The surface this antibody covers lies mostly on helices: greasy patches of phenylalanine, leucine and isoleucine, edged by acidic and basic side chains, with a short polar loop at one side. It belongs to Protein S100 from Percomorphaceae, and the sequence shown may be one domain of it. S100 proteins are small calcium-binding proteins of the EF-hand family. The binder is an antibody Fv, a paired VH and VL. Everything here is computed, not measured: the structures are models, and the effect of each substitution is inferred from how a structure prediction model rates the interface.

Target sequence: MTQLESCMESLIVIFHQYAKDDGDKKTLTKKDLKKLLESELPNFLKAQNNPKTVDFIMNDLDSNKDDKLDFEEFLPLIAGISLACEKCYNASQRKGKK

Starting design: VH: QVQLVQSGAEVKKPGSSVKVSCKASGDTSDIHAVSWVRQAPGQGLEWMGGINLILGTANYAPKFQDTVTITADKSTNTVYMEMRSLRSEDTAVYYCASRLYDPDTGQIDEPWGQGTLVTVSS VL: QSALTQPASVSGSPGQSITISCTGTSSDPKLLNRLSWYQQHPGKAPKLMIFDVSRRPSGVSNRFSGSKSGNTASLTISGLQVEDEADYYCSSYGGLNGQDVFGGGTKLTVL

Predicted structure:
């Protein structure tokens, strides 16, 4: 299994650790998403320093307004965080290692 | 009570760039995203793109992907929209708008800036 | 061409009810999930009147209501007043990393 395949598998496994049965799908409630972010991305939440952060994220990700996120609705968050992290990485490489 | 105040009108030549600012004041803790919308004279509203302030990520309508850059400076509560390679058809009023979400009630309020006229002519 | 289609104009008399339609494309069935309506008077910035299909922001009169059926969203204005004369836009909210879309706009004339 390649490194990228392992990353993708880990992402899926993490989602399912917090998601609950919802008919034919697994979904996250806002409470589940909060637990996921607190446990798996605590430094992201700390950097926001805003208690409404999870509520804002949930409102934006829940495109069909069912107050739940399936895996497809969860992925844009991962993409956004990954882009933010890449910007920080690129900035540190430009400034060197001082 | 959020207010968005934009920079003043600009007159530009074709091929140049413009950078419009949008400064938020008041209780800005509820601002999590800012959108940019333009309106050519006598025309409708056209979404250009927006920035998510939680993630610091911007996205754009395909038409503007190559010519528009949206950035934010959280220390000054200011969002910027820069448009490059201006053409005469880019003459428009440019608006910023912010969506304010109250998670206790589910209510949304959406202040808009006053608009910035950008005129592109030779 | 916009993915959201509105009639170019509608008219009504004071006291009447009118409805403005906004039709999405069948190729994007999620387009109307988070549909908003904006009112714009000449020379002014747009004002959000309806979000999430049928919700009103604080301070917006309950004369304004929204609904959807199938692939068409509707803004209904009851008890029409002269000051309701404006341009009205529907808009789809894309959310995080999504795309917003505006309809072409509808001019409401109050006769």
């Amino acid at each position: 299994m390649t490194q990228l395949e392992s990353c993708m598998e880990s992402l899926i496994v993490i989602f399912h650790q917090y998601a609950k049965d919802d008919g034919d799908k697994k979904t996250l409630t806002k409470k589940d998403l909060k637990k996921l972010l607190e446990s798996e991305l605590p430094n992201f939440l700390k950097a926001q320093n805003n208690p409404k952060t999870v509520d804002f994220i949930m409102n934006d990700l829940d495109s069909n307004k069912d107050d739940k996120l399936d895996f497809e609705e969860f992925l844009p968050l991962i993409a956004g965080i990954s882009l933010a992290c890449e910007k920080c990485y690129n900035a540190s490489q430009r400034k060197g290692k001082k | 009570q959020v207010q968005l105040v934009q920079s003043g009108a600009e007159v530009k030549k074709p091929g140049s760039s413009v950078k419009v600012s949008c400064k938020a004041s008041g209780d800005t803790s509820d601002i999590h995203a800012v959108s940019w919308v333009r309106q050519a004279p006598g025309q409708g509203l056209e979404w250009m793109g927006g920035i998510n302030l939680i993630l610091g990520t911007a996205n754009y309508a395909p038409k503007f992907q190559d010519t528009v850059t949206i950035t934010a400076d959280k220390s000054t509560n200011t969002v910027y929209m820069e448009m490059r390679s201006l053409r005469s058809e880019d003459t428009a009023v440019y608006y910023c708008a912010s969506r304010l979400y109250d998670p206790d009630t589910g209510q949304i309020d959406e202040p808009w800036g006053q608009g910035t006229l950008v005129t592109v002519s030779s | 061409q916009s993915a959201l289609t509105q009639p170019a104009s509608v008219s009504g008399s004071p006291g009447q009810s009118i409805t403005i339609s906004c039709t999405g494309t069948s190729s994007d069935p999620k387009l109307l999930n988070r549909l908003s309506w904006y009112q714009q008077h000449p020379g002014k910035a747009p004002k959000l009147m309806i979000f999430d299909v049928s919700r009103r922001p604080s301070g917006v009169s309950n004369r304004f209501s929204g609904s959807k059926s199938g692939n068409t969203a509707s803004l209904t204005i009851s008890g029409l007043q002269v000051e309701d004369e404006a341009d009205y836009y529907c808009s789809s909210y894309g959310g995080l990393n999504g795309q917003d879309v505006f309809g072409g706009g509808t001019k409401l004339t109050v006769l």

Residues are numbered sequentially along each chain. H: marks the heavy chain and L: the light chain; residues without a prefix belong to the target.

In the starting model, H:Ile54 and H:Leu55 lie against the greasy patch around Phe44, Phe56 and Ile57, while H:Thr57 sits by Gly80 and Leu83. H:Asp30 forms a salt bridge with Lys52, and H:Tyr101 and H:Pro103 lie along the helix at Asp55. The light chain covers the other side: L:Arg34 near Asn59, Ser63 and Lys65, L:Tyr93 hydrogen-bonded to Asp60, and L:Leu96 against Leu61 and Leu77. Each candidate changes two residues of the working design, the best one so far.

### Candidate 1: H:Ile54Tyr and H:Thr57Leu

This pair outperforms the starting design in silico and becomes the working design. H:Ile54 touched Phe44, Gln48, Phe56 and Ile57. H:Tyr54 keeps Phe56 and Ile57, and adds contact and a hydrogen bond with Asp60. H:Leu57 touches Gly80 and Leu83, just as threonine did. A likely reason is that tyrosine offers both an aromatic face for the greasy residues and a hydroxyl for the acid, though the pair's gain can't be divided between its members.

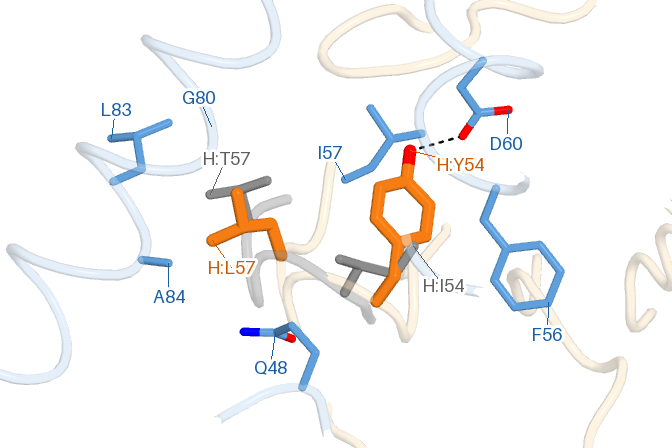
H:Ile54Tyr and H:Thr57Leu near Phe56, Ile57, Asp60, Gly80 and Leu83, with the old side chains gray, the new ones orange and the target's residues blue. Throughout, dashed lines are the polar contacts of just the one model drawn; the description keeps to bonds found in a majority of the models.

### Candidate 2: H:Leu57Glu and L:Tyr93Gln

The modelled interface deteriorates, so the working design stays. H:Leu57 rested on Gly80 and Leu83; H:Glu57 keeps only Leu83, although its side chain gains a hydrogen bond to the backbone of Ala84. In the light chain, L:Tyr93 both touched and hydrogen-bonded Asp60, and L:Gln93 has no lasting contact with the target. Putting a charge in a mostly nonpolar spot probably costs more than the new hydrogen bond returns, but the loss at L:93 may matter as much.

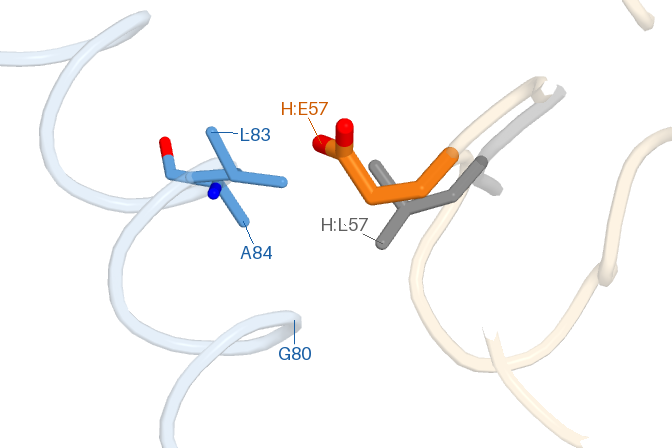
H:Leu57Glu beside Gly80, Leu83 and Ala84.

### Candidate 3: H:Leu55Phe and L:Lys30Gly

This candidate underperforms the working design, which is kept. H:Leu55 sits against Phe44 and Gly80. H:Phe55 leaves Phe44 and spreads over Ile57, Leu77, Gly80 and Ile81. L:Lys30 made only slight contact with Glu72, and glycine makes none. More greasy contact does not bring a better prediction here. Perhaps the bulkier ring fits this spot less well, but the contacts alone don't show it.

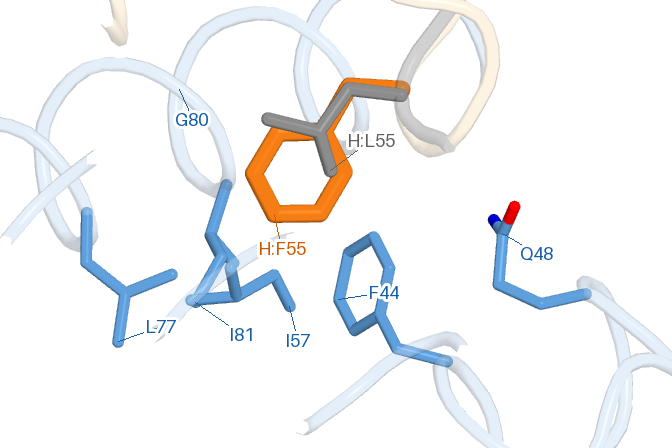
H:Leu55Phe among Phe44, Ile57, Leu77, Gly80 and Ile81.

### Candidate 4: H:Tyr54Ile and H:Leu55Phe

Isoleucine returns to position 54 alongside phenylalanine at 55, and the predicted interface is worse; nothing is carried forward. H:Ile54 touches Phe44, Phe56 and Ile57, and its backbone hydrogen-bonds Gln48, but contact with Asp60 disappears. H:Phe55 reaches Phe44, Leu77, Gly80 and Ile81. The likeliest cost is at Asp60, since isoleucine has no polar group to offer an acid.

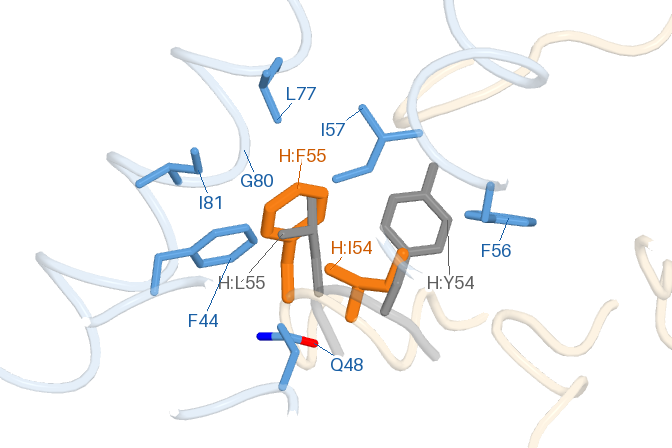
H:Tyr54Ile and H:Leu55Phe near Phe44, Phe56, Ile57, Asp60 and Leu77.

### Candidate 5: H:Asp30Ala and L:Arg34Ile

The modelled interface deteriorates sharply, and the working design stands. H:Asp30 held a salt bridge with Lys52. L:Arg34 hydrogen-bonded Asn59, at both its side chain and its backbone, and lay against Ser63 and Lys65, close to that lysine's like charge. The model cannot place either replacement with confidence. Alanine and isoleucine cannot make polar side-chain contacts, which plausibly explains the drop, though not how much each contributes.

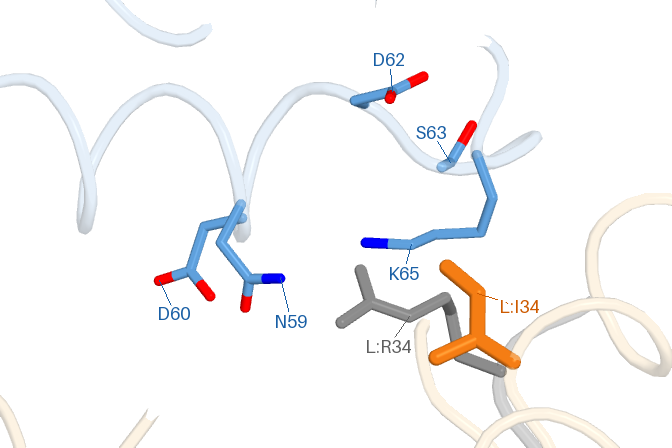
L:Arg34Ile, laid onto the earlier design's pose, near Asn59, Asp60, Ser63 and Lys65.

### Candidate 6: H:Tyr54Ala and L:Tyr93Glu

In silico this falls far below the working design, which remains in place. H:Ala54 keeps Phe56 but loses Ile57 and both interactions with Asp60. L:Glu93 loses its contact with Asp60 as well. Some hydrogen bonds appear nearby, including one from H:Asn52 to Asp60, without rescuing the prediction. Glutamate brings a negative charge towards an aspartate, so repulsion is a fair guess, on top of alanine's small size.

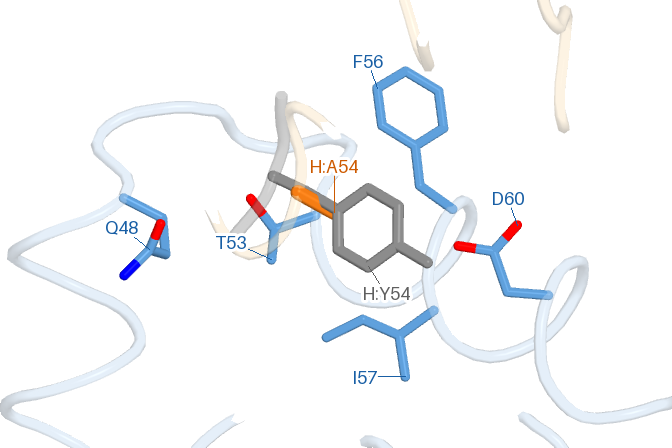
H:Tyr54Ala near Phe56, Ile57 and Asp60.

### Candidate 7: H:Tyr54Trp and L:Leu96Pro

The prediction is far worse, and the working design is unchanged. H:Trp54 still hydrogen-bonds Asp60, but it trades Phe56 for Phe44 and Leu77 while keeping Ile57. L:Leu96 touched Leu61 and Pro76; L:Pro96 keeps Leu61, loses Pro76 and meets Asp60. These contacts look respectable, and they don't explain so large a fall. Nor can the pair show which substitution is to blame.

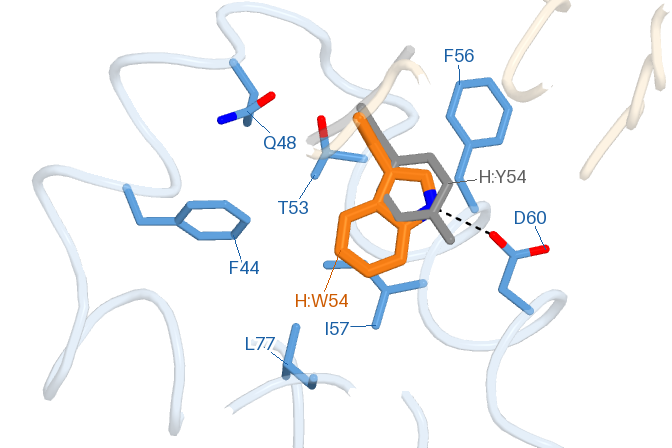
H:Tyr54Trp near Phe44, Phe56, Ile57, Asp60 and Leu77.

### Candidate 8: H:Leu57Gln and L:Gly95Arg

This pair underperforms in silico and is set aside. H:Gln57 only grazes Gly80 and Leu83, where leucine sat firmly. L:Gly95 had slight contact with Asp60, while L:Arg95 lies against Ser63 instead. The plainest inference is that a polar amide suits this nonpolar part of the helix less well than leucine does, with arginine's share left open.

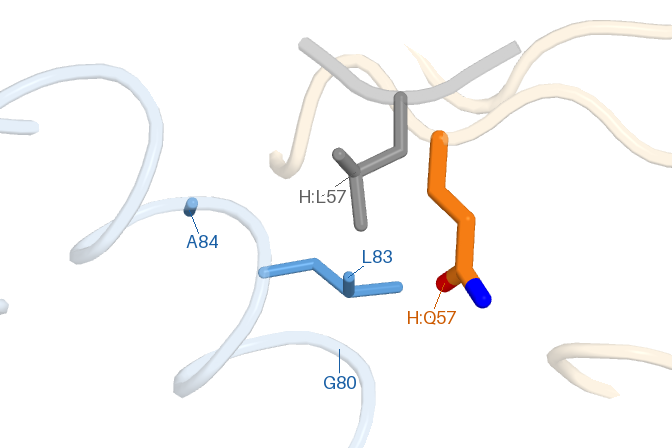
H:Leu57Gln beside Gly80, Leu83 and Ala84.

### Candidate 9: H:Leu55Gln and H:Leu57Met

The modelled interface is much worse than the working design's, so neither substitution is kept. On contacts alone this is surprising. H:Gln55 still touches Phe44 and Gly80, and its side chain gains a hydrogen bond to the backbone of Leu77. H:Met57 touches Gly80 and Leu83, as leucine did. A polar amide against Phe44 may carry a cost that contacts don't reveal, but the size of the drop remains unexplained.

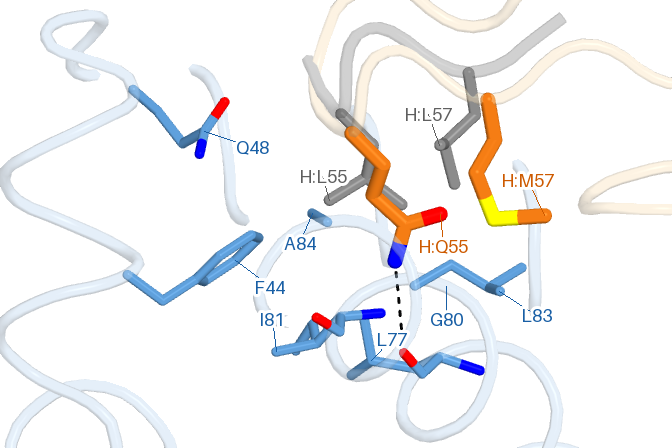
H:Leu55Gln and H:Leu57Met near Phe44, Leu77, Gly80 and Leu83.

### Candidate 10: H:His32Leu and L:Arg34Gln

The modelled interface improves, and this becomes the working design. H:His32 touched Phe56 and Asp60 and hydrogen-bonded the aspartate. H:Leu32 gives up that bond but touches Phe56, Asn59 and Asp60. L:Gln34 keeps only Ser63 of arginine's contacts. Around it, L:Lys30 forms a salt bridge with Glu73, and L:Asn33 hydrogen-bonds Ser63. One plausible benefit is relief of repulsion, since glutamine removes a positive charge from beside Lys65. How much leucine adds is unknown.

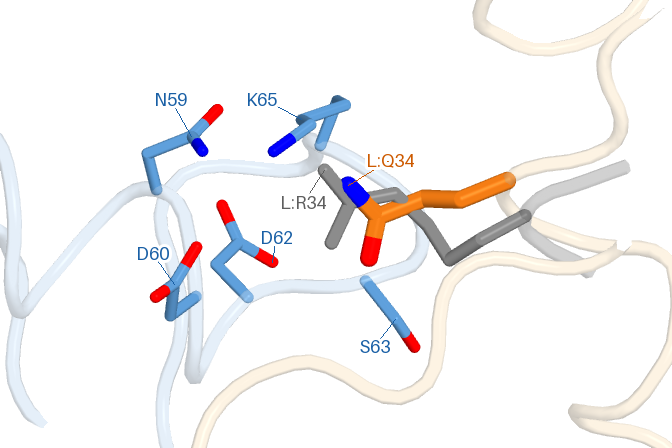
L:Arg34Gln near Asn59, Asp60, Ser63 and Lys65.

### Candidate 11: H:Ser29Arg and H:Leu57Phe

The prediction is worse than for the working design, which carries on. H:Ser29 hydrogen-bonded Lys52. H:Arg29 loses that bond, and only its backbone now hydrogen-bonds the target, at Asn50. H:Phe57 keeps Leu83 but loses Gly80. An arginine placed near Lys52 sets like charges close together, which may account for part of the decline; the poorer contact at 57 may account for the rest.

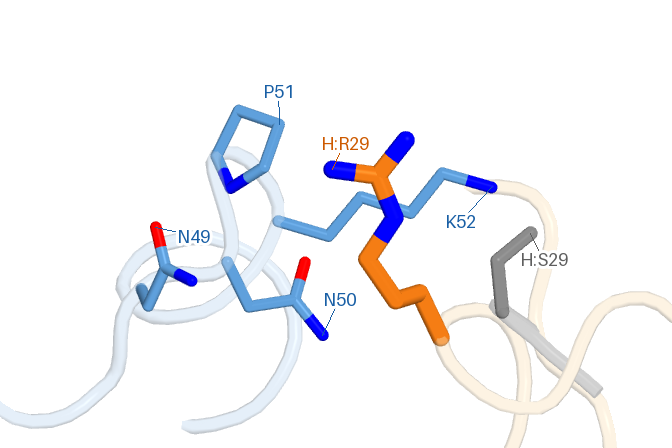
H:Ser29Arg near Asn49, Asn50, Pro51 and Lys52.

### Candidate 12: H:Tyr54Ile and L:Gly95Tyr

This candidate ranks far below the working design in silico, and nothing changes. H:Tyr54 had been touching Phe56, Ile57 and Asp60, with a hydrogen bond to the last. L:Gly95 had only slight contact with Asp60. In the new model neither replacement has a position that can be trusted, so there are no new contacts to compare. Loss of the polar group facing Asp60 is again a reasonable suspect, with the large new ring at L:95 another.

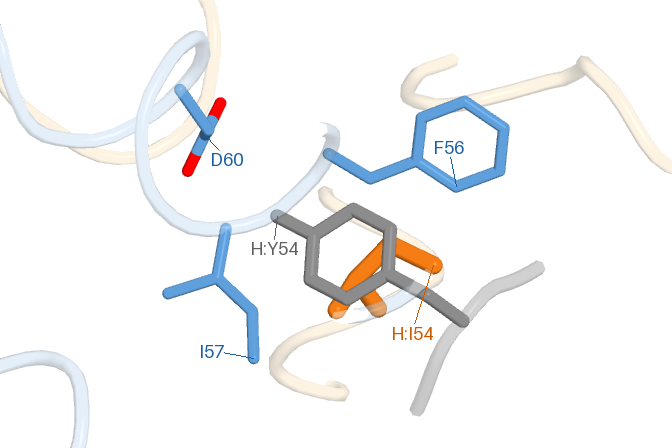
H:Tyr54Ile near Phe56, Ile57 and Asp60.

### Candidate 13: H:Leu32Met and H:Tyr101Phe

The predicted interface is practically level with the working design, which is retained. H:Met32 keeps Phe56 and Asp60 but loses Asn59. H:Phe101 touches Asp55, Phe56 and Asn59, exactly as tyrosine did, while the salt bridge between L:Lys30 and Glu73 disappears. Tyrosine's hydroxyl had no modelled hydrogen bond to the target, so removing it may simply cost little. Two small opposing effects would look the same.

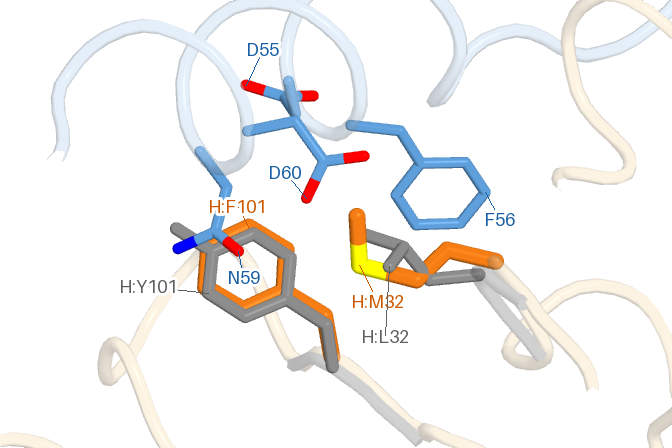
H:Leu32Met and H:Tyr101Phe near Asp55, Phe56, Asn59 and Asp60.

### Candidate 14: H:Leu57Trp and L:Asn33Val

The modelled interface deteriorates heavily, leaving the working design as it was. H:Leu57 sat on Gly80 and Leu83, and L:Asn33 touched Ser63 and Asn64 with a hydrogen bond to the serine. The model gives no dependable placement for tryptophan or valine. Tryptophan may be too large for the space leucine occupies, but valine also gives up asparagine's polar group, and the two effects can't be separated.

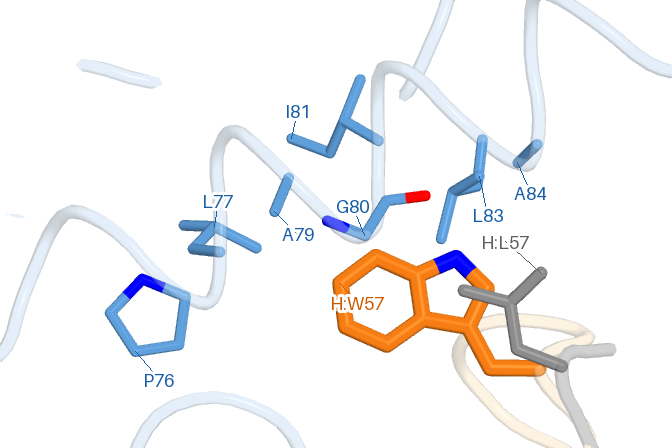
H:Leu57Trp, laid onto the earlier design's pose, near Leu77, Gly80, Leu83 and Ala84.

### Candidate 15: H:Asp30Asn and L:Asp52Glu

This pair outperforms the working design in silico and replaces it. H:Asn30 swaps aspartate's salt bridge with Lys52 for a hydrogen bond. L:Asp52 had only slight contact with Lys65, whereas L:Glu52 lies against it and forms a salt bridge. Nearby, L:Gln34 gains a side-chain hydrogen bond to the backbone of Ser63, and L:Asn33 loses its own bond to that residue. The longer acid probably reaches the lysine better, though asparagine's contribution is not isolated.

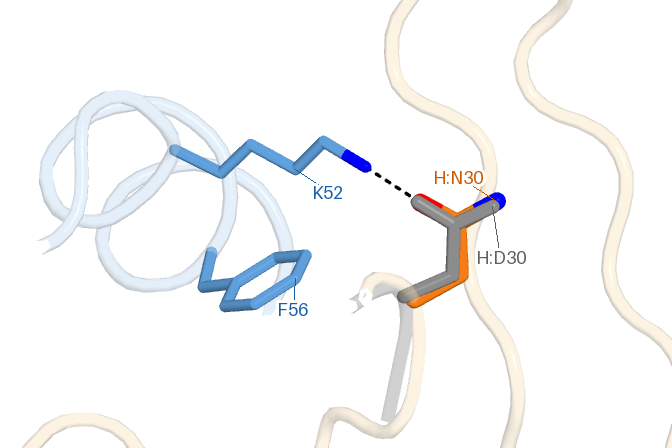
H:Asp30Asn near Lys52 and Phe56.

### Candidate 16: H:Tyr54Lys and L:Asn33Asp

The prediction is far poorer, and both substitutions are dropped. H:Tyr54 touched Phe56, Ile57 and Asp60 and hydrogen-bonded the aspartate; L:Asn33 touched Ser63 and Asn64. Neither new side chain is placed reliably. A positive charge near Asp60 might sound attractive, but lysine lacks the aromatic ring that lay against Phe56 and Ile57, which may be the larger loss. The part played by L:Asp33 is unknown.

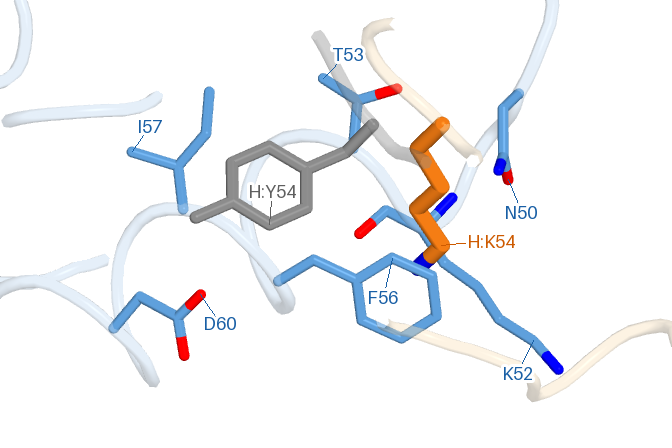
H:Tyr54Lys, laid onto the earlier design's pose, near Lys52, Phe56, Ile57 and Asp60.

### Candidate 17: H:Tyr54Ile and H:Pro103Ser

The modelled interface falls a long way short of the working design, which holds. H:Ile54 keeps Phe56 and Ile57 but loses Asp60. H:Ser103 keeps Asp55 and loses Lys52. Hydrogen bonds from H:Ser29 to Lys52 and from L:Gln34 to Ser63 vanish too, while L:Lys30 gains a salt bridge with Glu72. Isoleucine's inability to hydrogen-bond Asp60 fits the result, but the smaller serine may add to it.

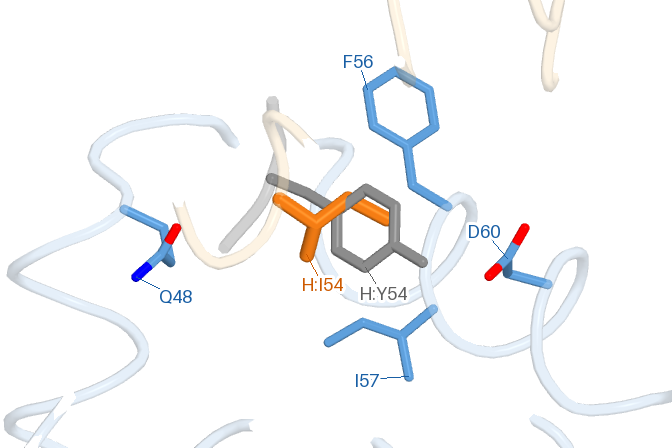
H:Tyr54Ile near Gln48, Phe56, Ile57 and Asp60.

### Candidate 18: H:Tyr54Ile and L:Glu52Asp

In silico the result is again far worse, and the working design is unchanged. H:Ile54 keeps only Phe56, losing Ile57 and Asp60. L:Asp52 merely grazes Lys65, and the salt bridge glutamate made is gone. The hydrogen bonds of H:Ser29 with Lys52 and L:Gln34 with Ser63 are lost as well. Both substitutions give up a polar partner on the target, a simple reading that leaves their shares undivided.

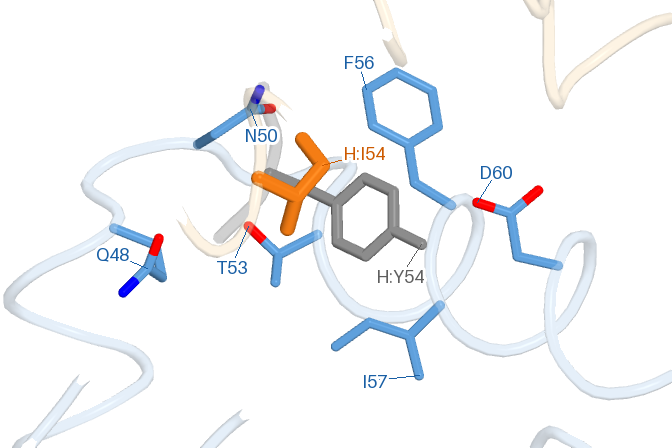
H:Tyr54Ile near Phe56, Ile57 and Asp60.

### The final design and what this target wants

The best design is the one set by H:Asp30Asn and L:Asp52Glu, which also carries H:Ile54Tyr, H:Thr57Leu, H:His32Leu and L:Arg34Gln. Its interface is predicted to be far better than the starting one, and is modelled with confidence.

Final design: VH: QVQLVQSGAEVKKPGSSVKVSCKASGDTSNILAVSWVRQAPGQGLEWMGGINLYLGLANYAPKFQDTVTITADKSTNTVYMEMRSLRSEDTAVYYCASRLYDPDTGQIDEPWGQGTLVTVSS VL: QSALTQPASVSGSPGQSITISCTGTSSDPKLLNQLSWYQQHPGKAPKLMIFEVSRRPSGVSNRFSGSKSGNTASLTISGLQVEDEADYYCSSYGGLNGQDVFGGGTKLTVL

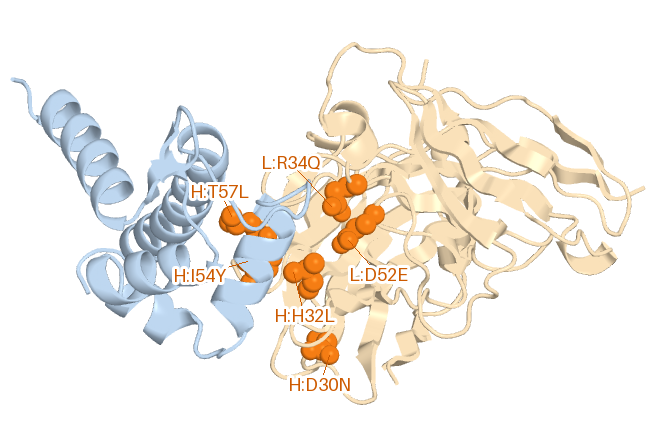
The whole final complex, with the target pale blue, the binder pale orange and the side chains that differ from the start shown as orange spheres.

The predictions favor a heavy chain that covers the greasy helices and a light chain that handles the polar edge. The clearest position is H:54, which favors tyrosine, able to touch Phe56 and Ile57 while hydrogen-bonding Asp60. Isoleucine, alanine, tryptophan and lysine all fared worse there, though always with a second substitution alongside.

Beside Gly80 and Leu83, H:57 favors leucine. Charged, polar and larger aromatic replacements did worse, and so did methionine, though its partner may be responsible. H:55 also favors leucine over phenylalanine or glutamine. H:32 accepts leucine or methionine against Phe56, and H:101 seems to need its ring more than its hydroxyl.

Near Lys52, H:30 favors a polar side chain such as asparagine, and arginine at H:29 looks unwise. Near Lys65, the predictions favor glutamate at L:52 and uncharged, polar glutamine at L:34. L:93 is best left as tyrosine facing Asp60, and L:33 as asparagine by the Ser63 loop. Leucine at L:96 and proline at H:103 are also safer kept, although each was tested only once and in company.

What to avoid, then, is charge against the Gly80 and Leu83 patch, positive charge crowding Lys52 or Lys65, negative charge facing Asp60, and the loss of the aromatic, hydrogen-bonding side chain at H:54. Since every candidate changed two residues, these remain modelled tendencies, and whether the design truly binds is unknown.